# Minibinder substitutions against ribosome-binding factor A

The target was ribosome-binding factor A.

Target sequence: MTQRQEKVTELLKSLAAQFLQNESNYTSLITVTSADVSKDLKRATIFITVYPTAGEESALNFVKRKRKDFKSFAKSKLKMKSVPFFDFEIDKGEKNRQRIDEISKESRS

Starting minibinder sequence: SARKLREQRLQIEEFDAHLRKAIERKDIRYVEVFLRLLKQFIAELEDAGHKAAAQAVFDKYTVKLAELKAQ

Here is the predicted structure of the unmutated complex.
């Protein structure tokens, strides 16, 4: 990711955190951990963790209901002509780095 | 791991931010719920530095909650 994409990612993480601090479900702590922005800047996914983990499904449904409100909030803060289409997903931790051995290219001949 | 520690730091910061805003709007129920969650969270932490930081947040807002209730 370029330095510019990284800067936009950090900005969106900050805005999502600010937004969700004002949007309470009274049951769980929702923490924004990362964001992913498409190359064309038309789509962004905000990744969250939920404490306690038992509240994940409810919290995810809650934030997904707020997607339109978050887009309006981000639009007002970013002063951009075009703001991405936002979605929220649970951060499952770092992606599993399980590797199927790449040496499988060795010939069976 | 450094990522787990960073996530825990973010969680502590989020607790602080949520509690601060709840105190500002005088939402006693929210403060009580989140202090209970924070206490539970502290008990689950293993890193001594994070335990100390989270405990400091808990202590600060316990005082502010008492002040709010006395008004």
């Amino acid at each position: 990711m370029t330095q510019r994409q990284e800067k936009v990612t950090e900005l969106l993480k900050s805005l999502a955190a600010q937004f969700l601090q004002n949007e309470s479900n009274y049951t769980s702590l929702i923490t924004v951990t990362s964001a992913d922005v498409s190359k064309d800047l038309k789509r962004a996914t905000i990744f969250i963790t939920v404490y306690p983990t038992a509240g994940e499904e409810s919290a995810l449904n809650f934030v997904k209901r707020k997607r339109k409100d978050f887009k309006s909030f981000a639009k007002s803060k970013l002063k951009m002509k075009s703001v991405p289409f936002f979605d929220f997903e649970i951060d499952k931790g770092e992606k599993n780095r399980q590797r199927i051995d790449e040496i499988s290219k060795e010939s069976r001949s | 791991s450094a990522r787990k520690l960073r996530e825990q730091r973010l969680q502590i910061e989020e607790f602080d931010a949520h509690l601060r805003k709840a105190i500002e709007r005088k939402d006693i129920r929210y403060v009580e719920v989140f202090l209970r969650l924070l206490k539970q969270f502290i008990a689950e932490l293993e890193d001594a530095g994070h335990k100390a930081a989270a405990q400091a947040v808990f202590d600060k807002y316990t005082v502010k909650l008492a002040e709010l209730k006395a008004q």

All structures and effects on binding described here were computed, and none was tested experimentally.

## R29M and F41I

R29M and F41I, both in the binder's second helix, were predicted to be severely damaging. M29 gave up the arginine's contact with target Y26, while I41 still touched target Y51 but lost the backbone hydrogen bond to it. Binder K21 also left target Q21. The starting design remained the parent sequence.

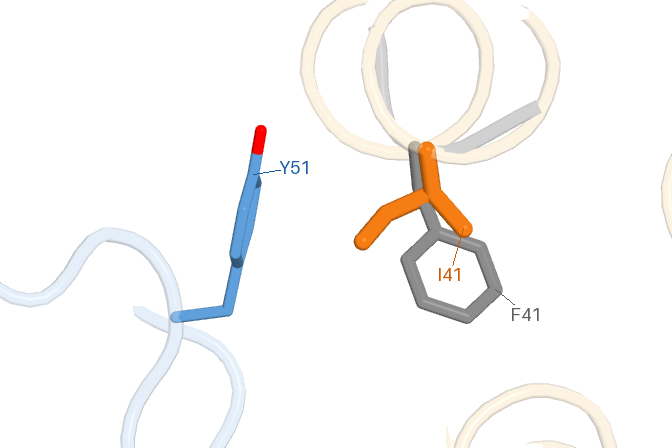
F41I beside target Y51, with the old side chain gray, the new one orange and target residues blue. Throughout, dashed lines are the polar contacts of just the one model drawn; the text goes by what most predictions agree on, which may be fewer bonds.

## R3I and F34D

The variant carrying R3I and F34D was far inferior by the score. R3 had only grazed target E94, whereas F34 had rested against target S28 and L29. No reliable binding arrangement emerged, possibly because a charged aspartate is costly to bury beside a leucine.

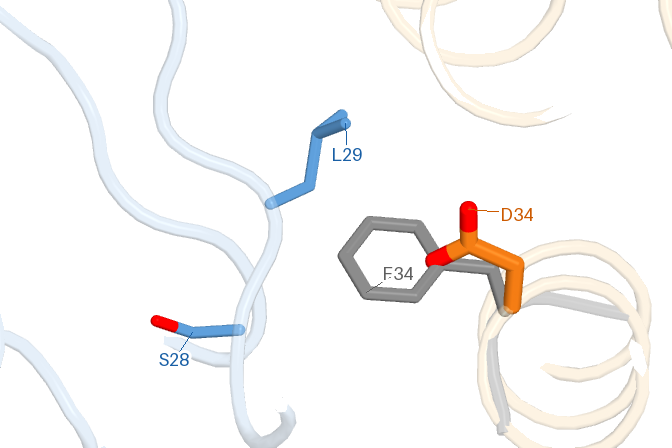
F34D with target S28 and L29.

## Q11M and D27S

Q11M in the first helix and D27S in the following loop were expected to hurt. M11 kept target L29 and reached Y51, but S27 lost the aspartate's hydrogen bond and packing with target Y26. Binder E14 and K21 also stopped hydrogen bonding to target Q21, and these losses may have outweighed the added packing.

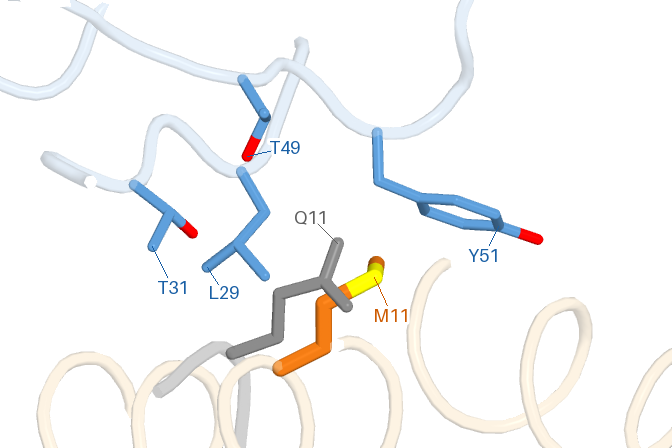
Q11M among target L29, T31, T49 and Y51.

## E14L and F41M

With E14L and F41M, the modelled interface deteriorated. Leucine retained target T31 but could not reproduce the glutamate's hydrogen bond to target Q21, and M41 lay against target Y51 without the backbone hydrogen bond. The binder shifted, bringing its Q11 and F15 onto that tyrosine.

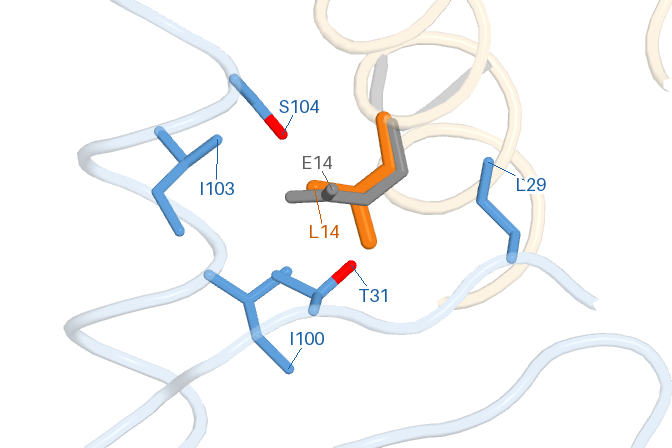
E14L with target residues including L29 and T31.

## F15W and E44R

Combining F15W with E44R was expected to hurt greatly. F15 had contacted target L29, and E44 had hydrogen bonded to target Y51. The variant could not be placed with confidence, so extra bulk at 15 and charge reversal at 44 were only possible explanations.

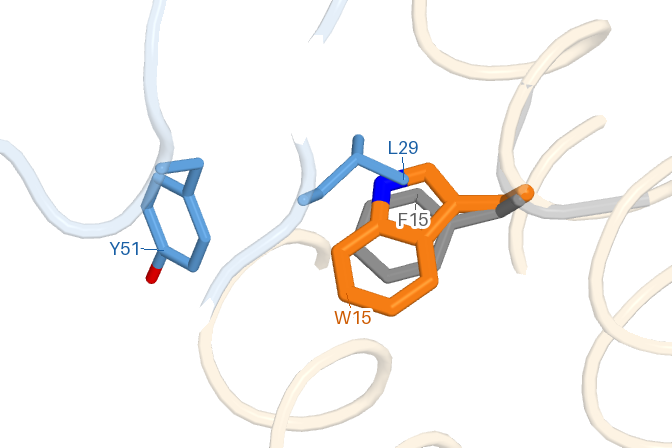
F15W with target L29 and Y51.

## Q40Y and E44M

The second-helix substitutions Q40Y and E44M were predicted to be highly damaging. Both original residues had lain against target Y51, and methionine is a poor replacement for glutamate as a hydrogen-bond acceptor. There was no dependable model of the complex to confirm this as the cause.

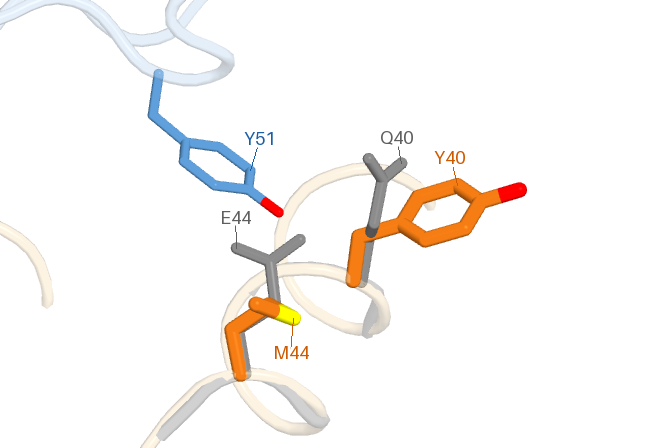
E44M and Q40Y around target Y51.

## R29F and E44I

R29F with E44I scored as inferior to the parent sequence. F29 preserved packing with target Y26, and I44 with target Y51. The glutamate's hydrogen bond to that second tyrosine disappeared, making it the likeliest source of the decline.

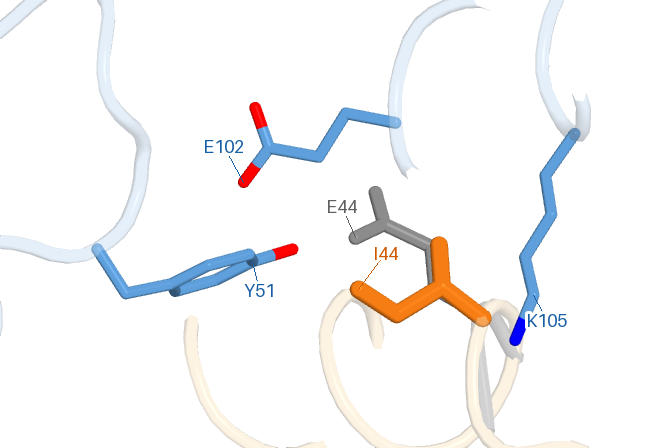
E44I with target Y51, E102 and K105.

## Q40F and F41L

Q40F and F41L were predicted to be tolerated, though they were not carried forward. F40 only skimmed target Y51, but L41 kept both the packing and the backbone hydrogen bond to it. An aromatic ring at binder position 41 therefore seemed dispensable.

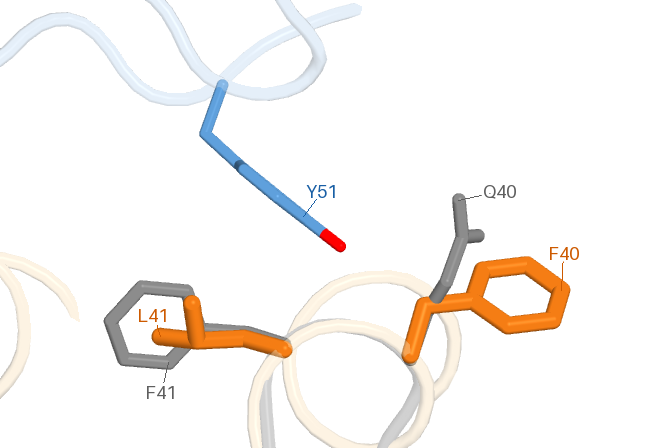
F41L and Q40F beside target Y51.

## A17L and F41A

The modelled interface deteriorated sharply with A17L and F41A. L17 made less contact with target Q21 than alanine had, and binder E14 and K21 lost their hydrogen bonds to that glutamine. A41 retained its contacts with target Y51, although a methyl group offers much less packing surface. Either change could have been responsible.

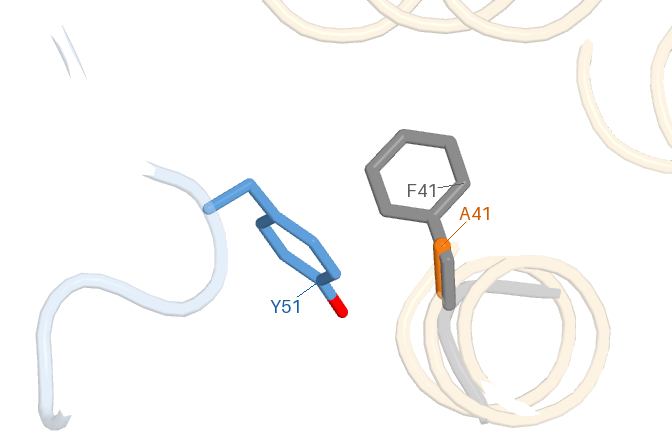
F41A beside target Y51.

## E14K and A17S

E14K and A17S, about a turn apart in the first helix, were expected to hurt. K14 kept target L29 but lost packing with target T31 and the hydrogen bond to target Q21. S17 formed its own hydrogen bond to that glutamine, apparently without compensating.

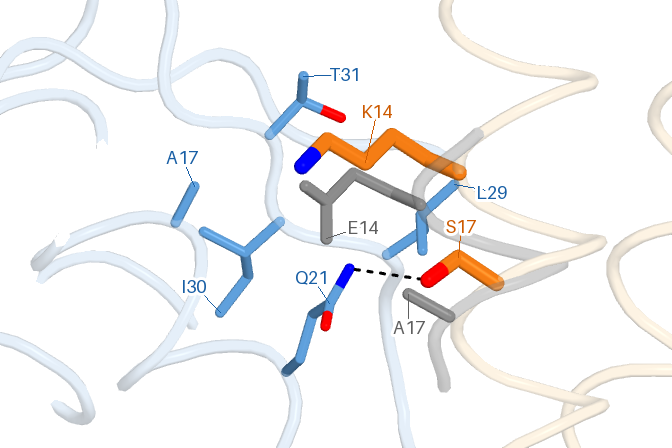
Binder E14K and A17S with target residues including Q21, L29 and T31.

## A17E and R25K

A17E with R25K left the score essentially unchanged, and the parent sequence was retained. E17 lay against target Q21 as alanine had, while K25 lost only a marginal contact with it. Binder E7 also reached target T49.

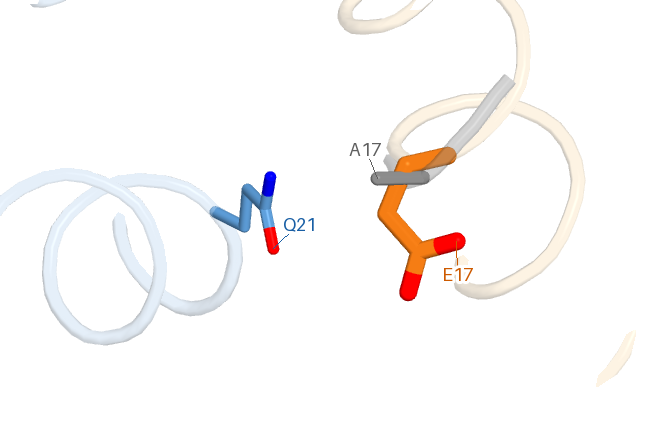
A17E beside target Q21.

## A17Y and D27W

Introducing A17Y and D27W was predicted to be very damaging. W27 kept neither the aspartate's hydrogen bond nor its packing with target Y26. Y17 stayed against target Q21, but binder K21 left that residue and binder H18 left target L29, suggesting that the large rings fitted poorly.

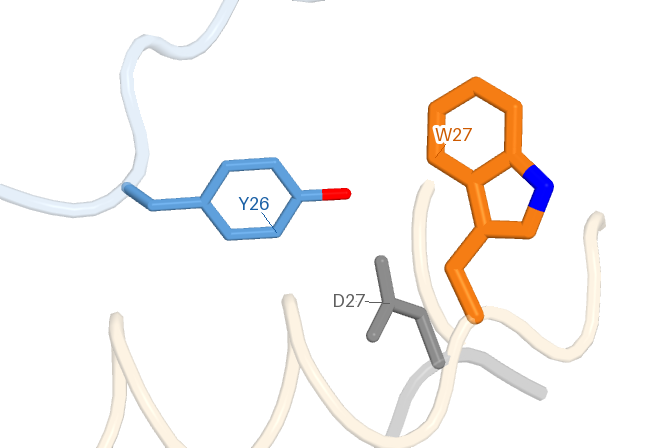
D27W beside target Y26.

## K21T and R29V

K21T and R29V were predicted to be neutral and were not kept. T21 only brushed target Q21 and N22, losing the lysine's hydrogen bond, while V29 maintained packing with target Y26. Either the lost bond mattered little, or a new one from binder E7 to target T49 offset it.

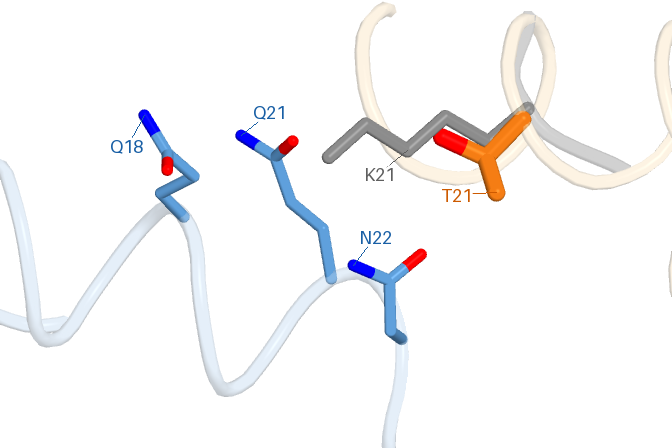
K21T with target Q18, Q21 and N22.

## Q11L and V33F

By the score, Q11L with V33F was markedly inferior. Position 11 exchanged target L29 for Y51, and F33 spread over target Y26, T27 and S28, a loop that valine had scarcely reached. Binder E14 and K21 lost their hydrogen bonds to target Q21, so the added bulk may have disturbed the fit elsewhere.

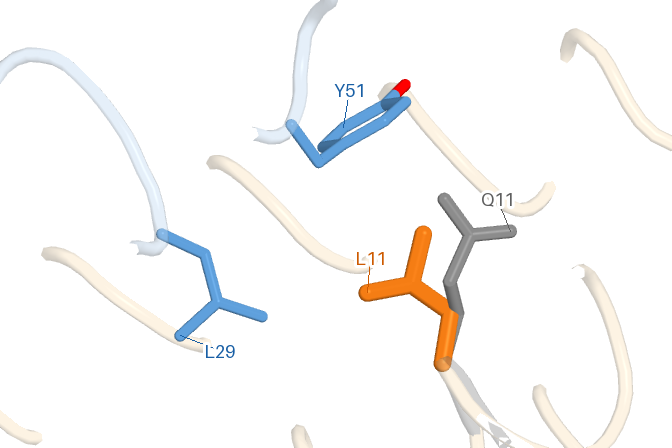
Q11L with target L29 and Y51.

## K21V and F34L

K21V and F34L were predicted to be advantageous, and this variant became the parent sequence. V21 packed against target Q21 and N22 without the lysine's hydrogen bond, and L34 largely withdrew from target S28 and L29. Binder H18 gained a hydrogen bond to the backbone of target I30 and binder F15 reached target Y51, although binder E14 lost its bond to target Q21. The smaller side chains may together have let the first helix settle differently.

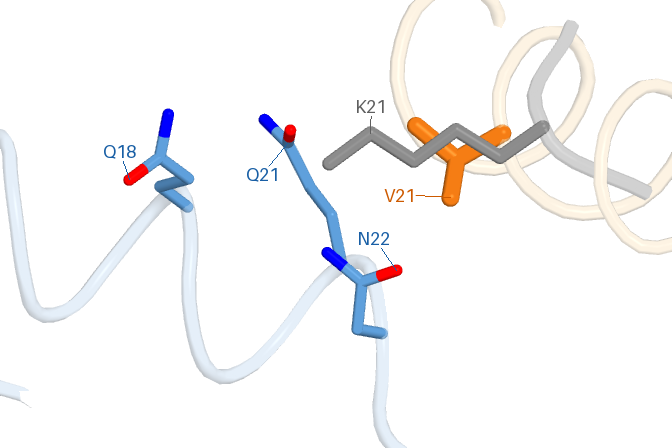
K21V with target Q18, Q21 and N22.

## V33Y and L37Q

On the new parent sequence, V33Y and L37Q were expected to hurt substantially. Y33 kept target Y26 and added a hydrogen bond to the backbone of target T27, but polar Q37 lost the leucine's packing with target S28 and Y51. Hydrogen bonds from binder H18 to target I30 and from binder R25 to target S24 also disappeared.

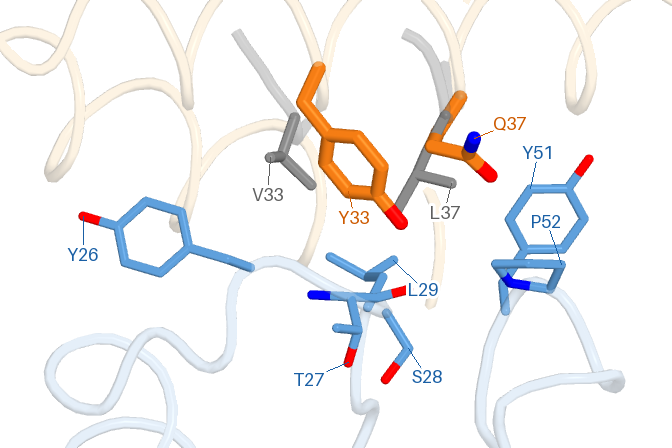
V33Y and L37Q with target Y26 through L29, Y51 and P52.

## E7Q and F41H

E7Q with F41H was predicted to be tolerated and was not adopted. Q7 removed a negative charge near target E94, and H41 preserved the packing and backbone hydrogen bond with target Y51. Binder E14 regained its bond to target Q21. The contacts did not explain the absence of a gain.

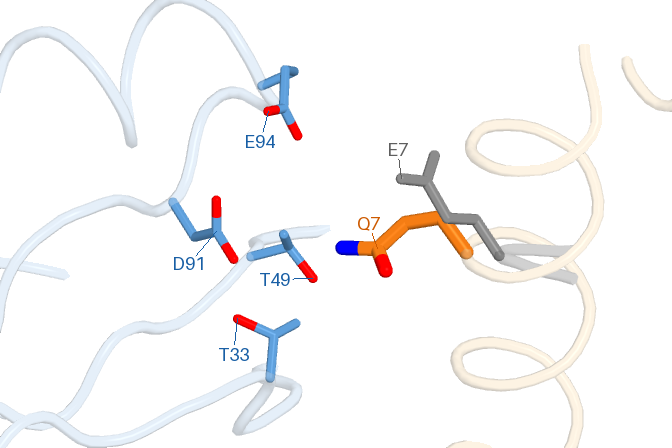
E7Q with target T33, T49, D91 and E94.

## R29M and E44I

The modelled interface deteriorated when R29M was paired with E44I. M29 still lay against target Y26, but I44 lost both the hydrogen bond and the packing with target Y51. This again pointed to a need for the glutamate.

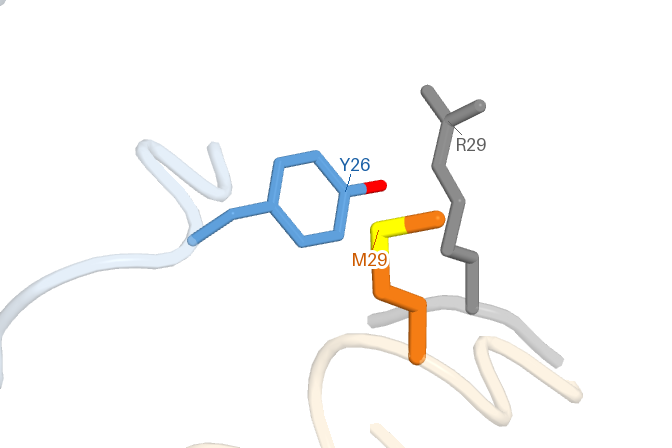
R29M beside target Y26.

## E7I and E14S

With E7I and E14S, the modelled interface improved, and both were kept. I7 replaced a negative charge near target E94 with packing on target T33. Where E14 had only rested on target T31, S14 hydrogen bonded to it and to the backbone of target I30, and also touched target L29. A short hydroxyl side chain plausibly suited close approach to this strand. Binder R3 gained a salt bridge with target D91, and binder L10 reached target T33. Neither substitution was tested alone.

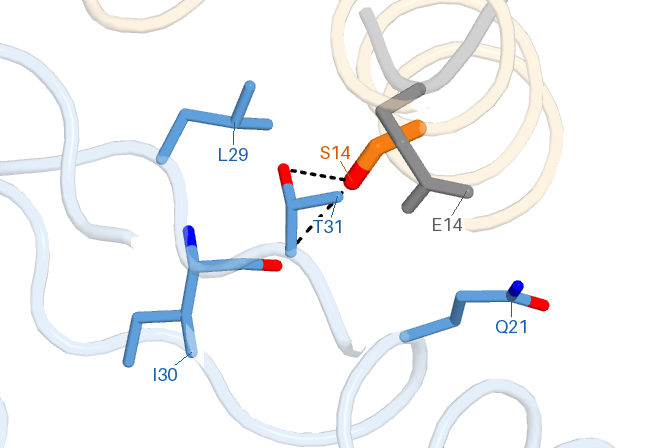
E14S with target Q21, L29, I30 and T31.

## The resulting design

The best design carried E7I, E14S, K21V and F34L. It was far superior to the start by the score, and its interface was predicted with confidence.

Final sequence: SARKLRIQRLQIESFDAHLRVAIERKDIRYVEVLLRLLKQFIAELEDAGHKAAAQAVFDKYTVKLAELKAQ

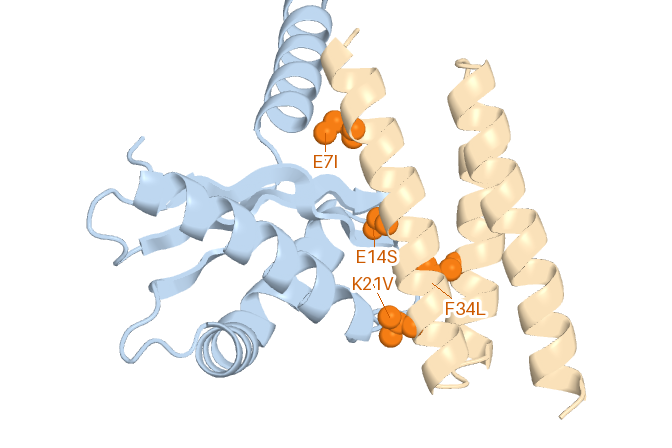
The final complex, with the target pale blue, the binder pale orange and side chains differing from the start as orange spheres.

## What the predictions favored

Because substitutions came in pairs, preferences at single positions were inferences. Along the target strand from L29 to T33, the predictions favored a first helix with hydrophobic I7, L10 and F15, and with S14 and H18 hydrogen bonding to the target backbone. Compact binder A17 and V21 suited target Q21, and positive binder R3 complemented target D91.

Two target tyrosines anchored the rest. Target Y26 took a hydrogen bond from binder D27 and packing from binder R29, Y30 and V33. Target Y51 took packing from binder L37 and F41, and hydrogen bonds from binder E44 and the backbone at 41, where leucine and histidine were also tolerated.

Every variant that replaced binder D27 or E44 was inferior by the score. The predictions also disfavored variants with methionine or leucine at 11, leucine or lysine at 14, bulky hydrophobic residues at 17, aromatics at 33, aspartate at 34, or isoleucine, methionine or alanine at 41.